Substitutions in a nanobody against a bacterial YCII-related domain-containing protein

The target, a bacterial YCII-related domain-containing protein or one domain of it: MQFIVTGYDGTDDKALDRRMAARQAHLAMAKEMHESGHWLYAAAILDQGGKMTGSMIVCEFESRQALDKEWLDKEPYVLGKVWEKIEITGAKVAPFWDK

The starting binder, a nanobody (VHH): QLQLVETGGGLVKPGGSLRLSCVVSGFTVNDHAMAWVRQAPGKELEWVSSILAFAGLAYYEDSVKGRFTISTDNAKNTLYLQMSSLKPEDTAVYYCARFQFYARGYDYWGQGTQVTVSS

Predicted structure:
Amino acid sequence: MQFIVTGYDGTDDKALDRRMAARQAHLAMAKEMHESGHWLYAAAILDQGGKMTGSMIVCEFESRQALDKEWLDKEPYVLGKVWEKIEITGAKVAPFWDK
Amino acid sequence: QLQLVETGGGLVKPGGSLRLSCVVSGFTVNDHAMAWVRQAPGKELEWVSSILAFAGLAYYEDSVKGRFTISTDNAKNTLYLQMSSLKPEDTAVYYCARFQFYARGYDYWGQGTQVTVSS
């Protein structure tokens, strides 16, 4: 099953500090998730000035429960409160894109 | 069969130290995000600290930063909270808990241990 997970960063003065504190662990997880085939695509979300305001991940897991158990229960940006709002939507990647 | 059991609470003077322990059975403490949460008399639950031990990450509420240290001992399957420079406002029942994203919080809790900071 495929999903789009969108994490939105906080807008408070400490938001960058939280991101930097968790960043190394998050990048290590992102590498593992990419190599295992769970994360198909990932991008930073930018505002009009080019500032990072969140993250978007297109992912694949056996179920919504597997997505939670294998990733989000262990996601440094969740535990570190880097993403203050998280949206999860069912997805289907276009056929020619996964090639 | 999942159990979390807190010990190590007690009465301590301001400026003192305590180490809380949470012995975990039914799952491996290092495989999960774990937390300490406290409740002062008549107050709401307050998150204190979280650890993701396999990733080497620990997080602290601002009021306890520099005074409290969260850690695990995987050989004993135990979560710890080392508390130093204790203040009367740290008086609470302290719970260990396991994070679960689906629950938007914690799915298993211990019974709590009382910490009292008083002259």
């Amino acid at each position: 099953m495929q999903f789009i997970v969108t994490g939105y960063d906080g807008t408070d003065d400490k938001a960058l500090d939280r991101r930097m504190a968790a960043r190394q662990a998050h990048l290590a997880m992102a590498k593992e998730m990419h190599e295992s085939g769970h994360w198909l695509y990932a991008a930073a979300i930018l505002d009009q000035g080019g500032k990072m305001t969140g993250s978007m991940i297109v992912c694949e897991f056996e179920s919504r429960q597997a997505l939670d158990k294998e990733w989000l229960d262990k996601e440094p940006y969740v535990l570190g409160k880097v993403w203050e709002k998280i949206e999860i939507t069912g997805a289907k990647v276009a056929p020619f894109w996964d090639k | 069969q999942l159990q979390l059991v807190e010990t190590g609470g007690g009465l301590v003077k301001p400026g003192g130290s305590l180490r809380l322990s949470c012995v975990v059975s039914g799952f491996t403490v290092n495989d999960h995000a774990m937390a300490w949460v406290r409740q002062a008399p008549g107050k709401e639950l307050e998150w204190v600290s979280s650890i993701l031990a396999f990733a080497g990450l620990a997080y602290y509420e601002d009021s306890v930063k520099g005074r409290f240290t969260i850690s695990t001992d995987n050989a004993k399957n135990t979560l710890y909270l080392q508390m130093s420079s204790l203040k009367p406002e740290d008086t609470a029942v302290y719970y260990c808990a396991r994070f679960q994203f689906y629950a938007r919080g914690y799915d298993y809790w211990g019974q709590g241990t009382q910490v009292t900071v008083s002259s």

The site is largely helical. It includes the helix around target Ala25 and the stretch from Arg64 to Gly80, where charged and nonpolar side chains intermingle, with Ile86 and Ile88 on a nearby strand. The nanobody meets it with three loops, CDR1, CDR2 and CDR3. Residues are numbered sequentially along each chain.

All structures and outcomes here are computed, and none comes from an assay. Each mutant is compared with its parent, the best design up to that point.

The first mutant, F101T/R104K, alters CDR3. Binder Phe101 lies against target Leu72, Asp73, Val78, Ile86 and Ile88, with a backbone hydrogen bond to Asp73, while binder Arg104 sits near the like-charged target Arg64. Here the pair sharply lowers predicted binding, and no reliable complex emerges. Threonine may be too small and polar for this patch, and lysine retains the positive charge, but their effects cannot be separated.

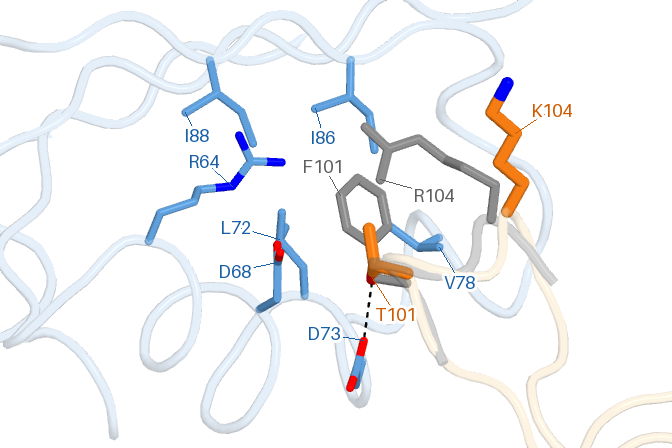
F101T/R104K is shown near target Arg64, Leu72, Val78 and Ile86, with old side chains gray, new ones orange and target residues blue. Dashes in these pictures mark polar contacts in a single prediction; the text goes by what most predictions agree on, which may be fewer bonds.

A55Y/Y102K changes two peripheral residues. Ala55 in CDR2 grazes target Ala25, and Tyr102 in CDR3 brushes target Asp68 and Asp73. Predicted binding improves, and this mutant becomes the parent. Tyr55 reaches target Ala28, Met29 and Glu32 and hydrogen-bonds to Glu32, whereas Lys102 stays peripheral. Binder Leu52 loses contact with target Leu79, as does binder Phe54 with target Lys74. The new ring's coverage of the helix could explain the gain, although neither substitution is tested alone.

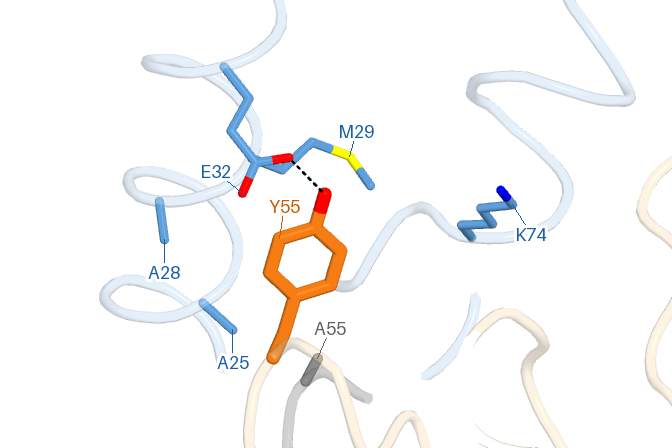
A55Y is shown with target Ala25, Ala28, Met29 and Glu32.

S50V replaces a CDR2 serine that rests against target Leu79. Relative to the parent, it is predicted to strongly disfavor complex formation. The binder cannot be placed with confidence. A nonpolar group might seem a natural partner for leucine, but there may be no room for branched valine.

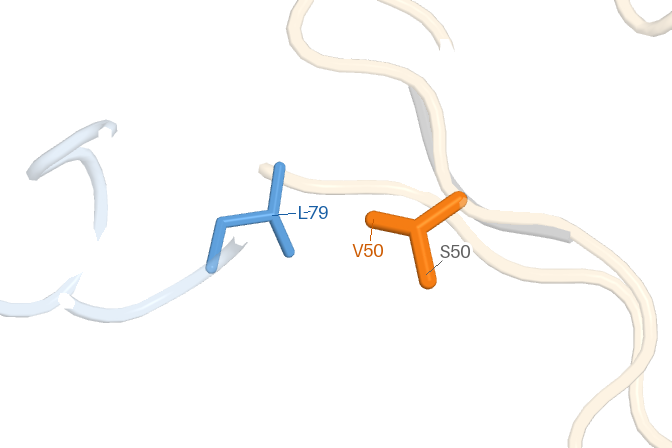
S50V is overlaid on the parent's pose beside target Leu79.

F99K puts lysine in place of a CDR3 ring that touches target Asp73 and Val78. The F99K form is predicted to perform far worse than the parent, with no dependable bound arrangement. Any attraction to the aspartate apparently fails to repay the loss of aromatic packing.

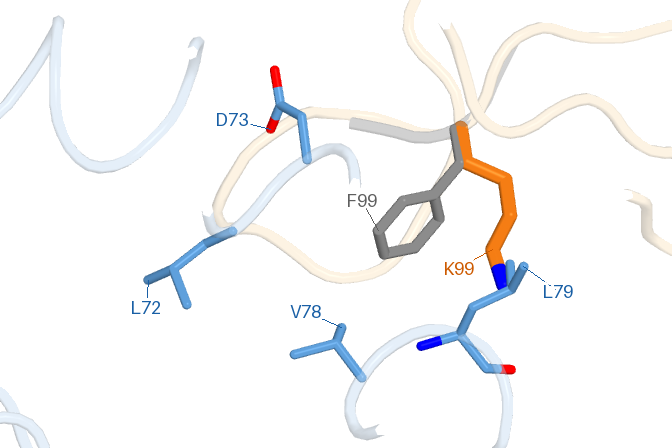
F99K is overlaid on the parent's pose near target Asp73 and Val78.

L52D introduces an acid where Leu52 of CDR2 lies against target Lys74. The change badly hurts predicted binding and leaves the complex uncertain. Much of a lysine side chain is hydrocarbon, so leucine may suit it better than a short carboxylate that is costly to remove from water.

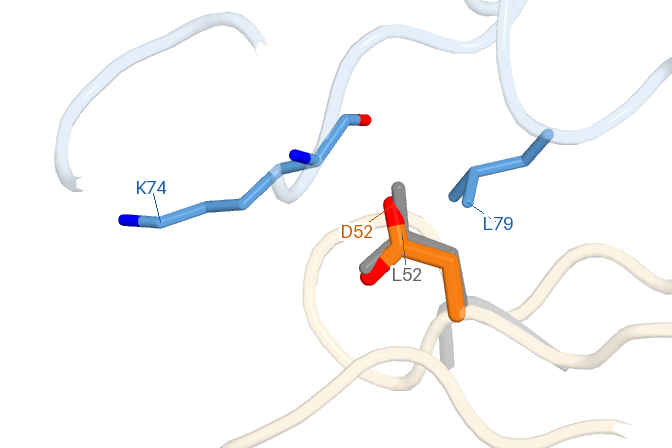
L52D is shown with target Lys74 and Leu79.

F54K replaces a CDR2 phenylalanine that only just reaches target Glu32. Here the substitution greatly raises predicted binding and is carried forward. Lys54 forms a salt bridge with Glu32, although binder Phe101 loses contact with target Ile88. The likely benefit is that a poorly engaged ring gives way to a complementary charge.

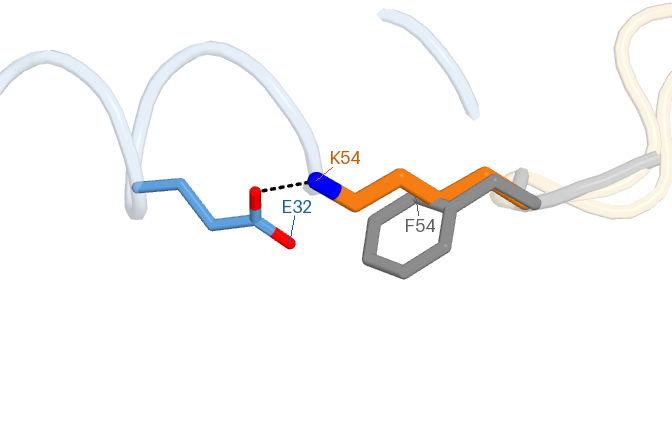
F54K is shown with target Glu32.

D31N/Q100D removes an acid from CDR1 and adds one to CDR3. Binder Asp31 has a backbone hydrogen bond to target Lys74, and binder Gln100 lightly touches target Asp73. Predicted binding deteriorates severely, and no trustworthy complex results. Losing a negative charge near the lysine and gaining one near the aspartate could both be costly.

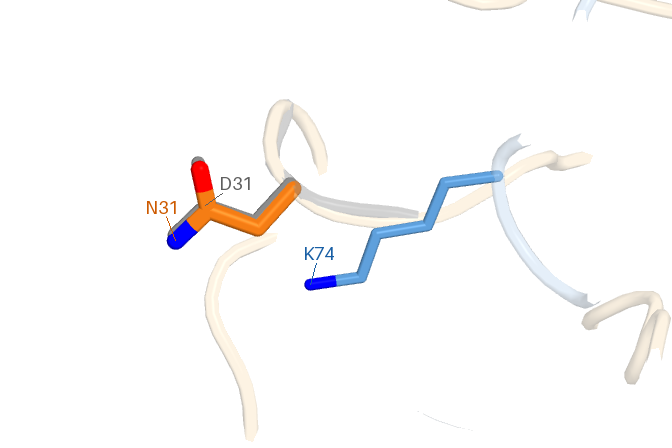
D31N is overlaid on the parent's pose beside target Lys74.

F101I exchanges the ring that contacts target Leu72, Asp73, Val78 and Ile86 for a smaller hydrophobic group. Relative to the parent, it is expected to strongly disfavor complex formation. Ile101 keeps the backbone hydrogen bond and most neighbors, and adds target Asp68, but no longer reaches Ile86. Binder Leu52 regains target Leu79. The ring's reach and flat shape probably matter more than these added contacts.

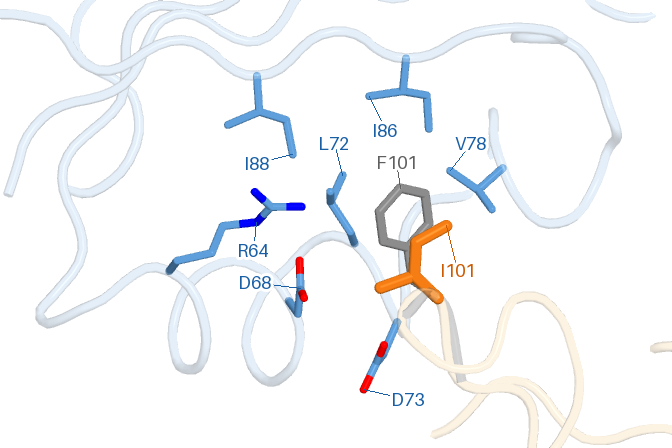
F101I is shown with target Asp68, Leu72, Asp73, Val78 and Ile86.

F101R places a long, positive side chain at the same position, where phenylalanine touches both target Asp73 and the nonpolar patch. This form is predicted to perform much worse than the parent, and its placement is unresolved. Burying a charge among hydrocarbon side chains is a plausible penalty.

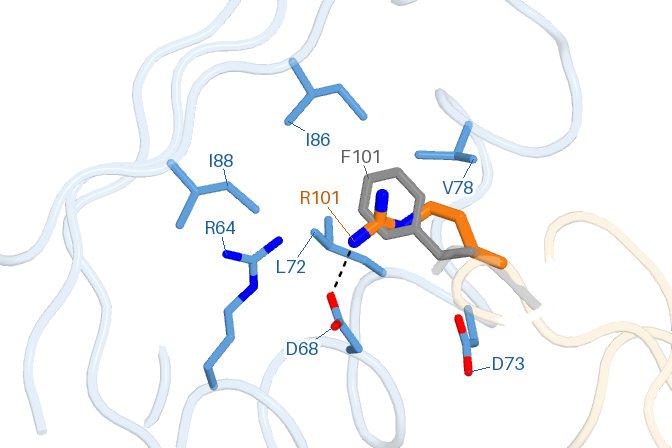
F101R is shown with target Arg64, Leu72, Asp73, Val78 and Ile86.

Q100S shortens the CDR3 glutamine that skims target Asp73. The change helps predicted binding and joins the parent. Ser100 also only skims Asp73, and binder Phe101 stops packing against that residue while keeping its hydrogen bond. These contacts do not explain the gain.

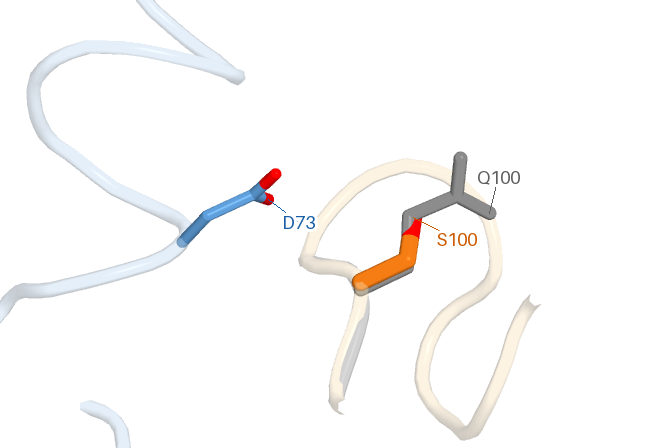
Q100S is shown with target Asp73.

A33V enlarges a CDR1 alanine in contact with target Leu79. Here the substitution raises predicted binding and is retained. Val33 still meets Leu79, perhaps fitting it more snugly. Nearby contacts shift as well: binder His32 takes over from binder Leu52 against target Lys74, and binder Ser50 no longer rests on Leu79.

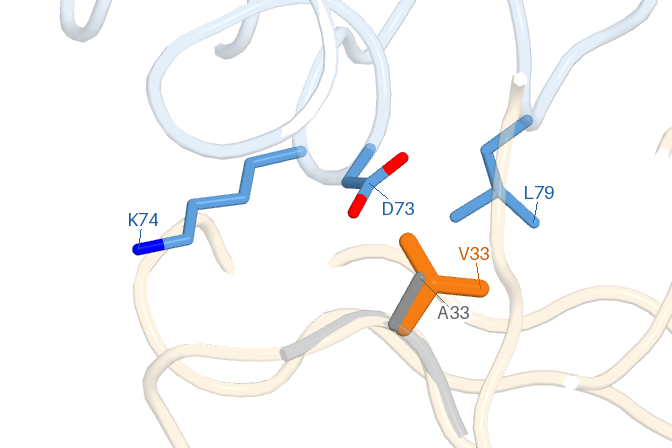
A33V is shown with target Asp73, Lys74 and Leu79.

F99V trades the ring against target Asp73 and Val78 for a compact nonpolar side chain. Predicted binding deteriorates sharply, with no convincing complex. Hydrophobic character alone seems insufficient, presumably because valine cannot span the same space.

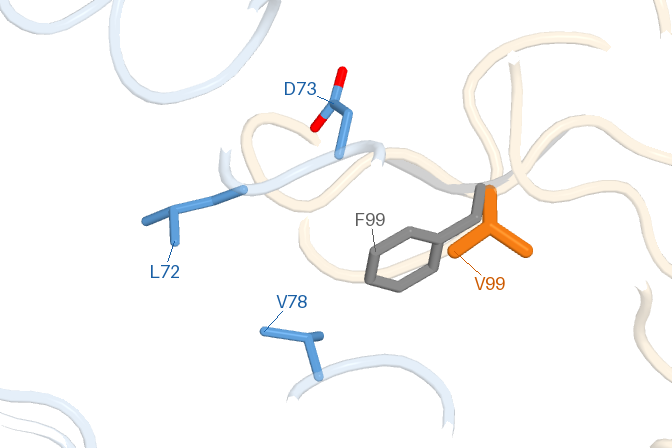
F99V is overlaid on the parent's pose near target Leu72, Asp73 and Val78.

F99R instead offers arginine to the same neighbors, target Asp73 and Val78. Relative to the parent, it is predicted to strongly disfavor complex formation. No reliable geometry is found. As with lysine, length and a complementary charge appear to be poor replacements for the ring.

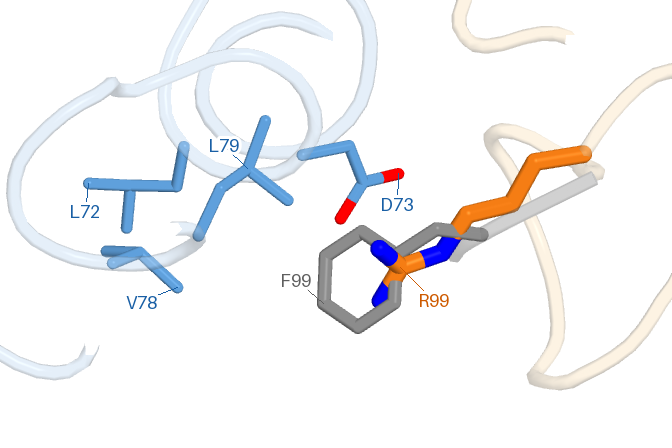
F99R is shown with target Leu72, Asp73, Val78 and Leu79.

F99T puts a small hydroxyl-bearing residue where the ring meets target Asp73 and Val78. The F99T form is predicted to perform far worse than the parent, and its contacts cannot be assigned. Threonine resembles valine in shape and probably leaves a similar gap.

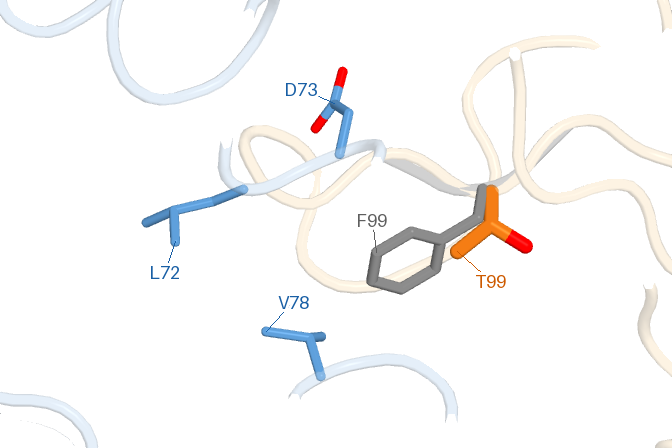
F99T is overlaid on the parent's pose near target Leu72, Asp73 and Val78.

F101L substitutes leucine for the phenylalanine that now lies against target Leu72, Val78 and Ile86. The change severely hurts predicted binding, leaving no well-defined complex. Together with the isoleucine mutant, this suggests that the patch needs the size or flatness of a ring.

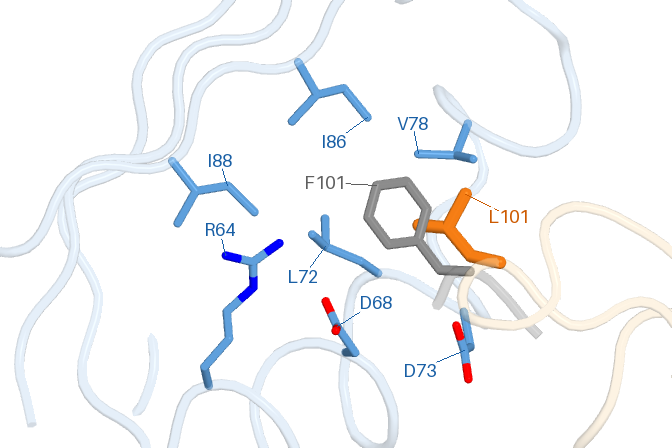
F101L is shown with target Leu72, Asp73, Val78 and Ile86.

Y59Q replaces a CDR2 tyrosine lying over target Leu79 and Gly80. Here the substitution keeps predicted binding about steady, and the parent is unchanged. Gln59 touches the same residues, though binder His32 loses contact with target Lys74. This position apparently can do without an aromatic group.

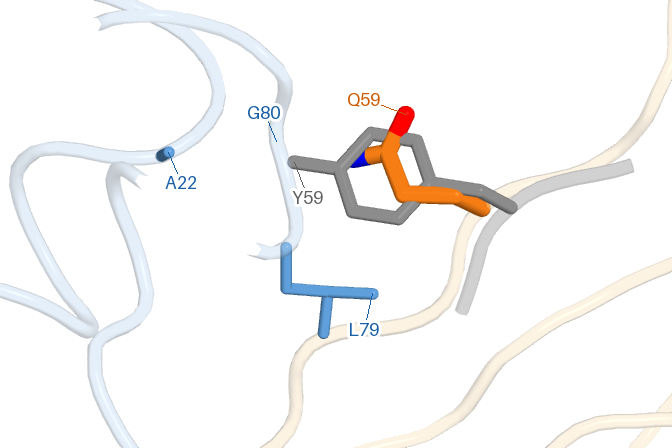
Y59Q is shown with target Ala22, Leu79 and Gly80.

L52I/F101E alters binder Leu52, now against target Pro76, and the ring against target Leu72, Val78 and Ile86. Predicted binding deteriorates greatly, and the binder has no clear placement. An acid in the nonpolar patch could account for this, but the effect of Ile52 alone remains unknown.

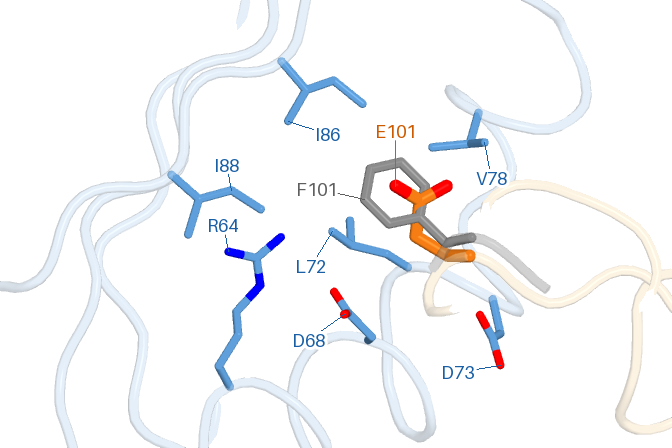
F101E is overlaid on the parent's pose near target Leu72, Val78 and Ile86.

K54E/F101S reverses the charge paired with target Glu32 and replaces the ring on target Leu72, Val78 and Ile86 with serine. Relative to the parent, the pair is predicted to strongly disfavor complex formation, and no credible structure results. Repulsion from Glu32 and lost packing may both contribute.

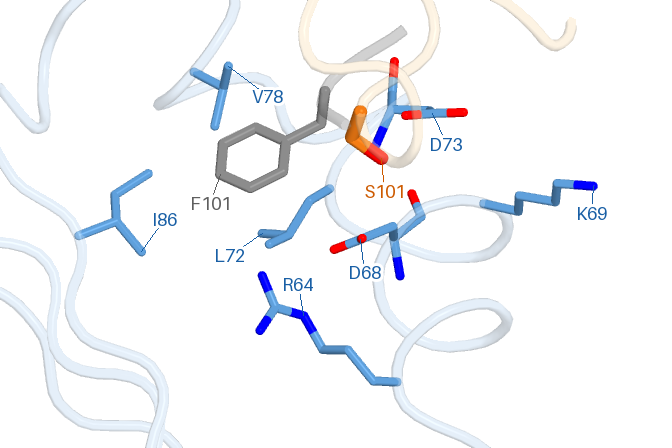
F101S is overlaid on the parent's pose near target Leu72, Val78 and Ile86.

The best design of the series carries A33V/F54K/A55Y/Q100S/Y102K. It is predicted to bind far better than the starting nanobody, and its interface is modelled with confidence.

Its sequence: QLQLVETGGGLVKPGGSLRLSCVVSGFTVNDHVMAWVRQAPGKELEWVSSILAKYGLAYYEDSVKGRFTISTDNAKNTLYLQMSSLKPEDTAVYYCARFSFKARGYDYWGQGTQVTVSS

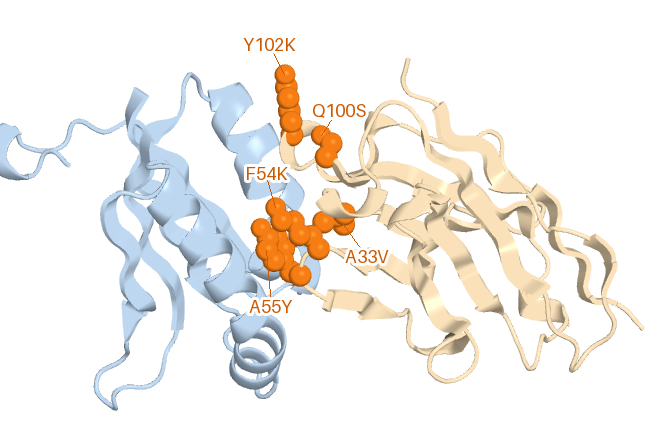
The final complex is shown with the target pale blue, the binder pale orange and side chains that differ from the start as orange spheres.

For this target, the predictions favor keeping both CDR3 phenylalanines: Phe99 against target Asp73 and Val78, and Phe101 against target Leu72, Val78 and Ile86, with its backbone bond to Asp73. In CDR2 they favor a positive residue at 54 to pair with target Glu32. Tyr55 covers the same helix, though its benefit is seen only together with Lys102. Binder Leu52 and Leu57 provide nonpolar contact with target Pro76, and valine is preferred to alanine at 33, against target Leu79. Serine is preferred to glutamine at binder position 100, while 59 accepts tyrosine or glutamine.

The predictions argue against smaller or charged replacements for either CDR3 phenylalanine, against valine at 50 and aspartate at 52, and against the D31N/Q100D pair. A complementary charge is favored where it replaces a poorly engaged side chain, as at 54, and disfavored where it displaces established packing.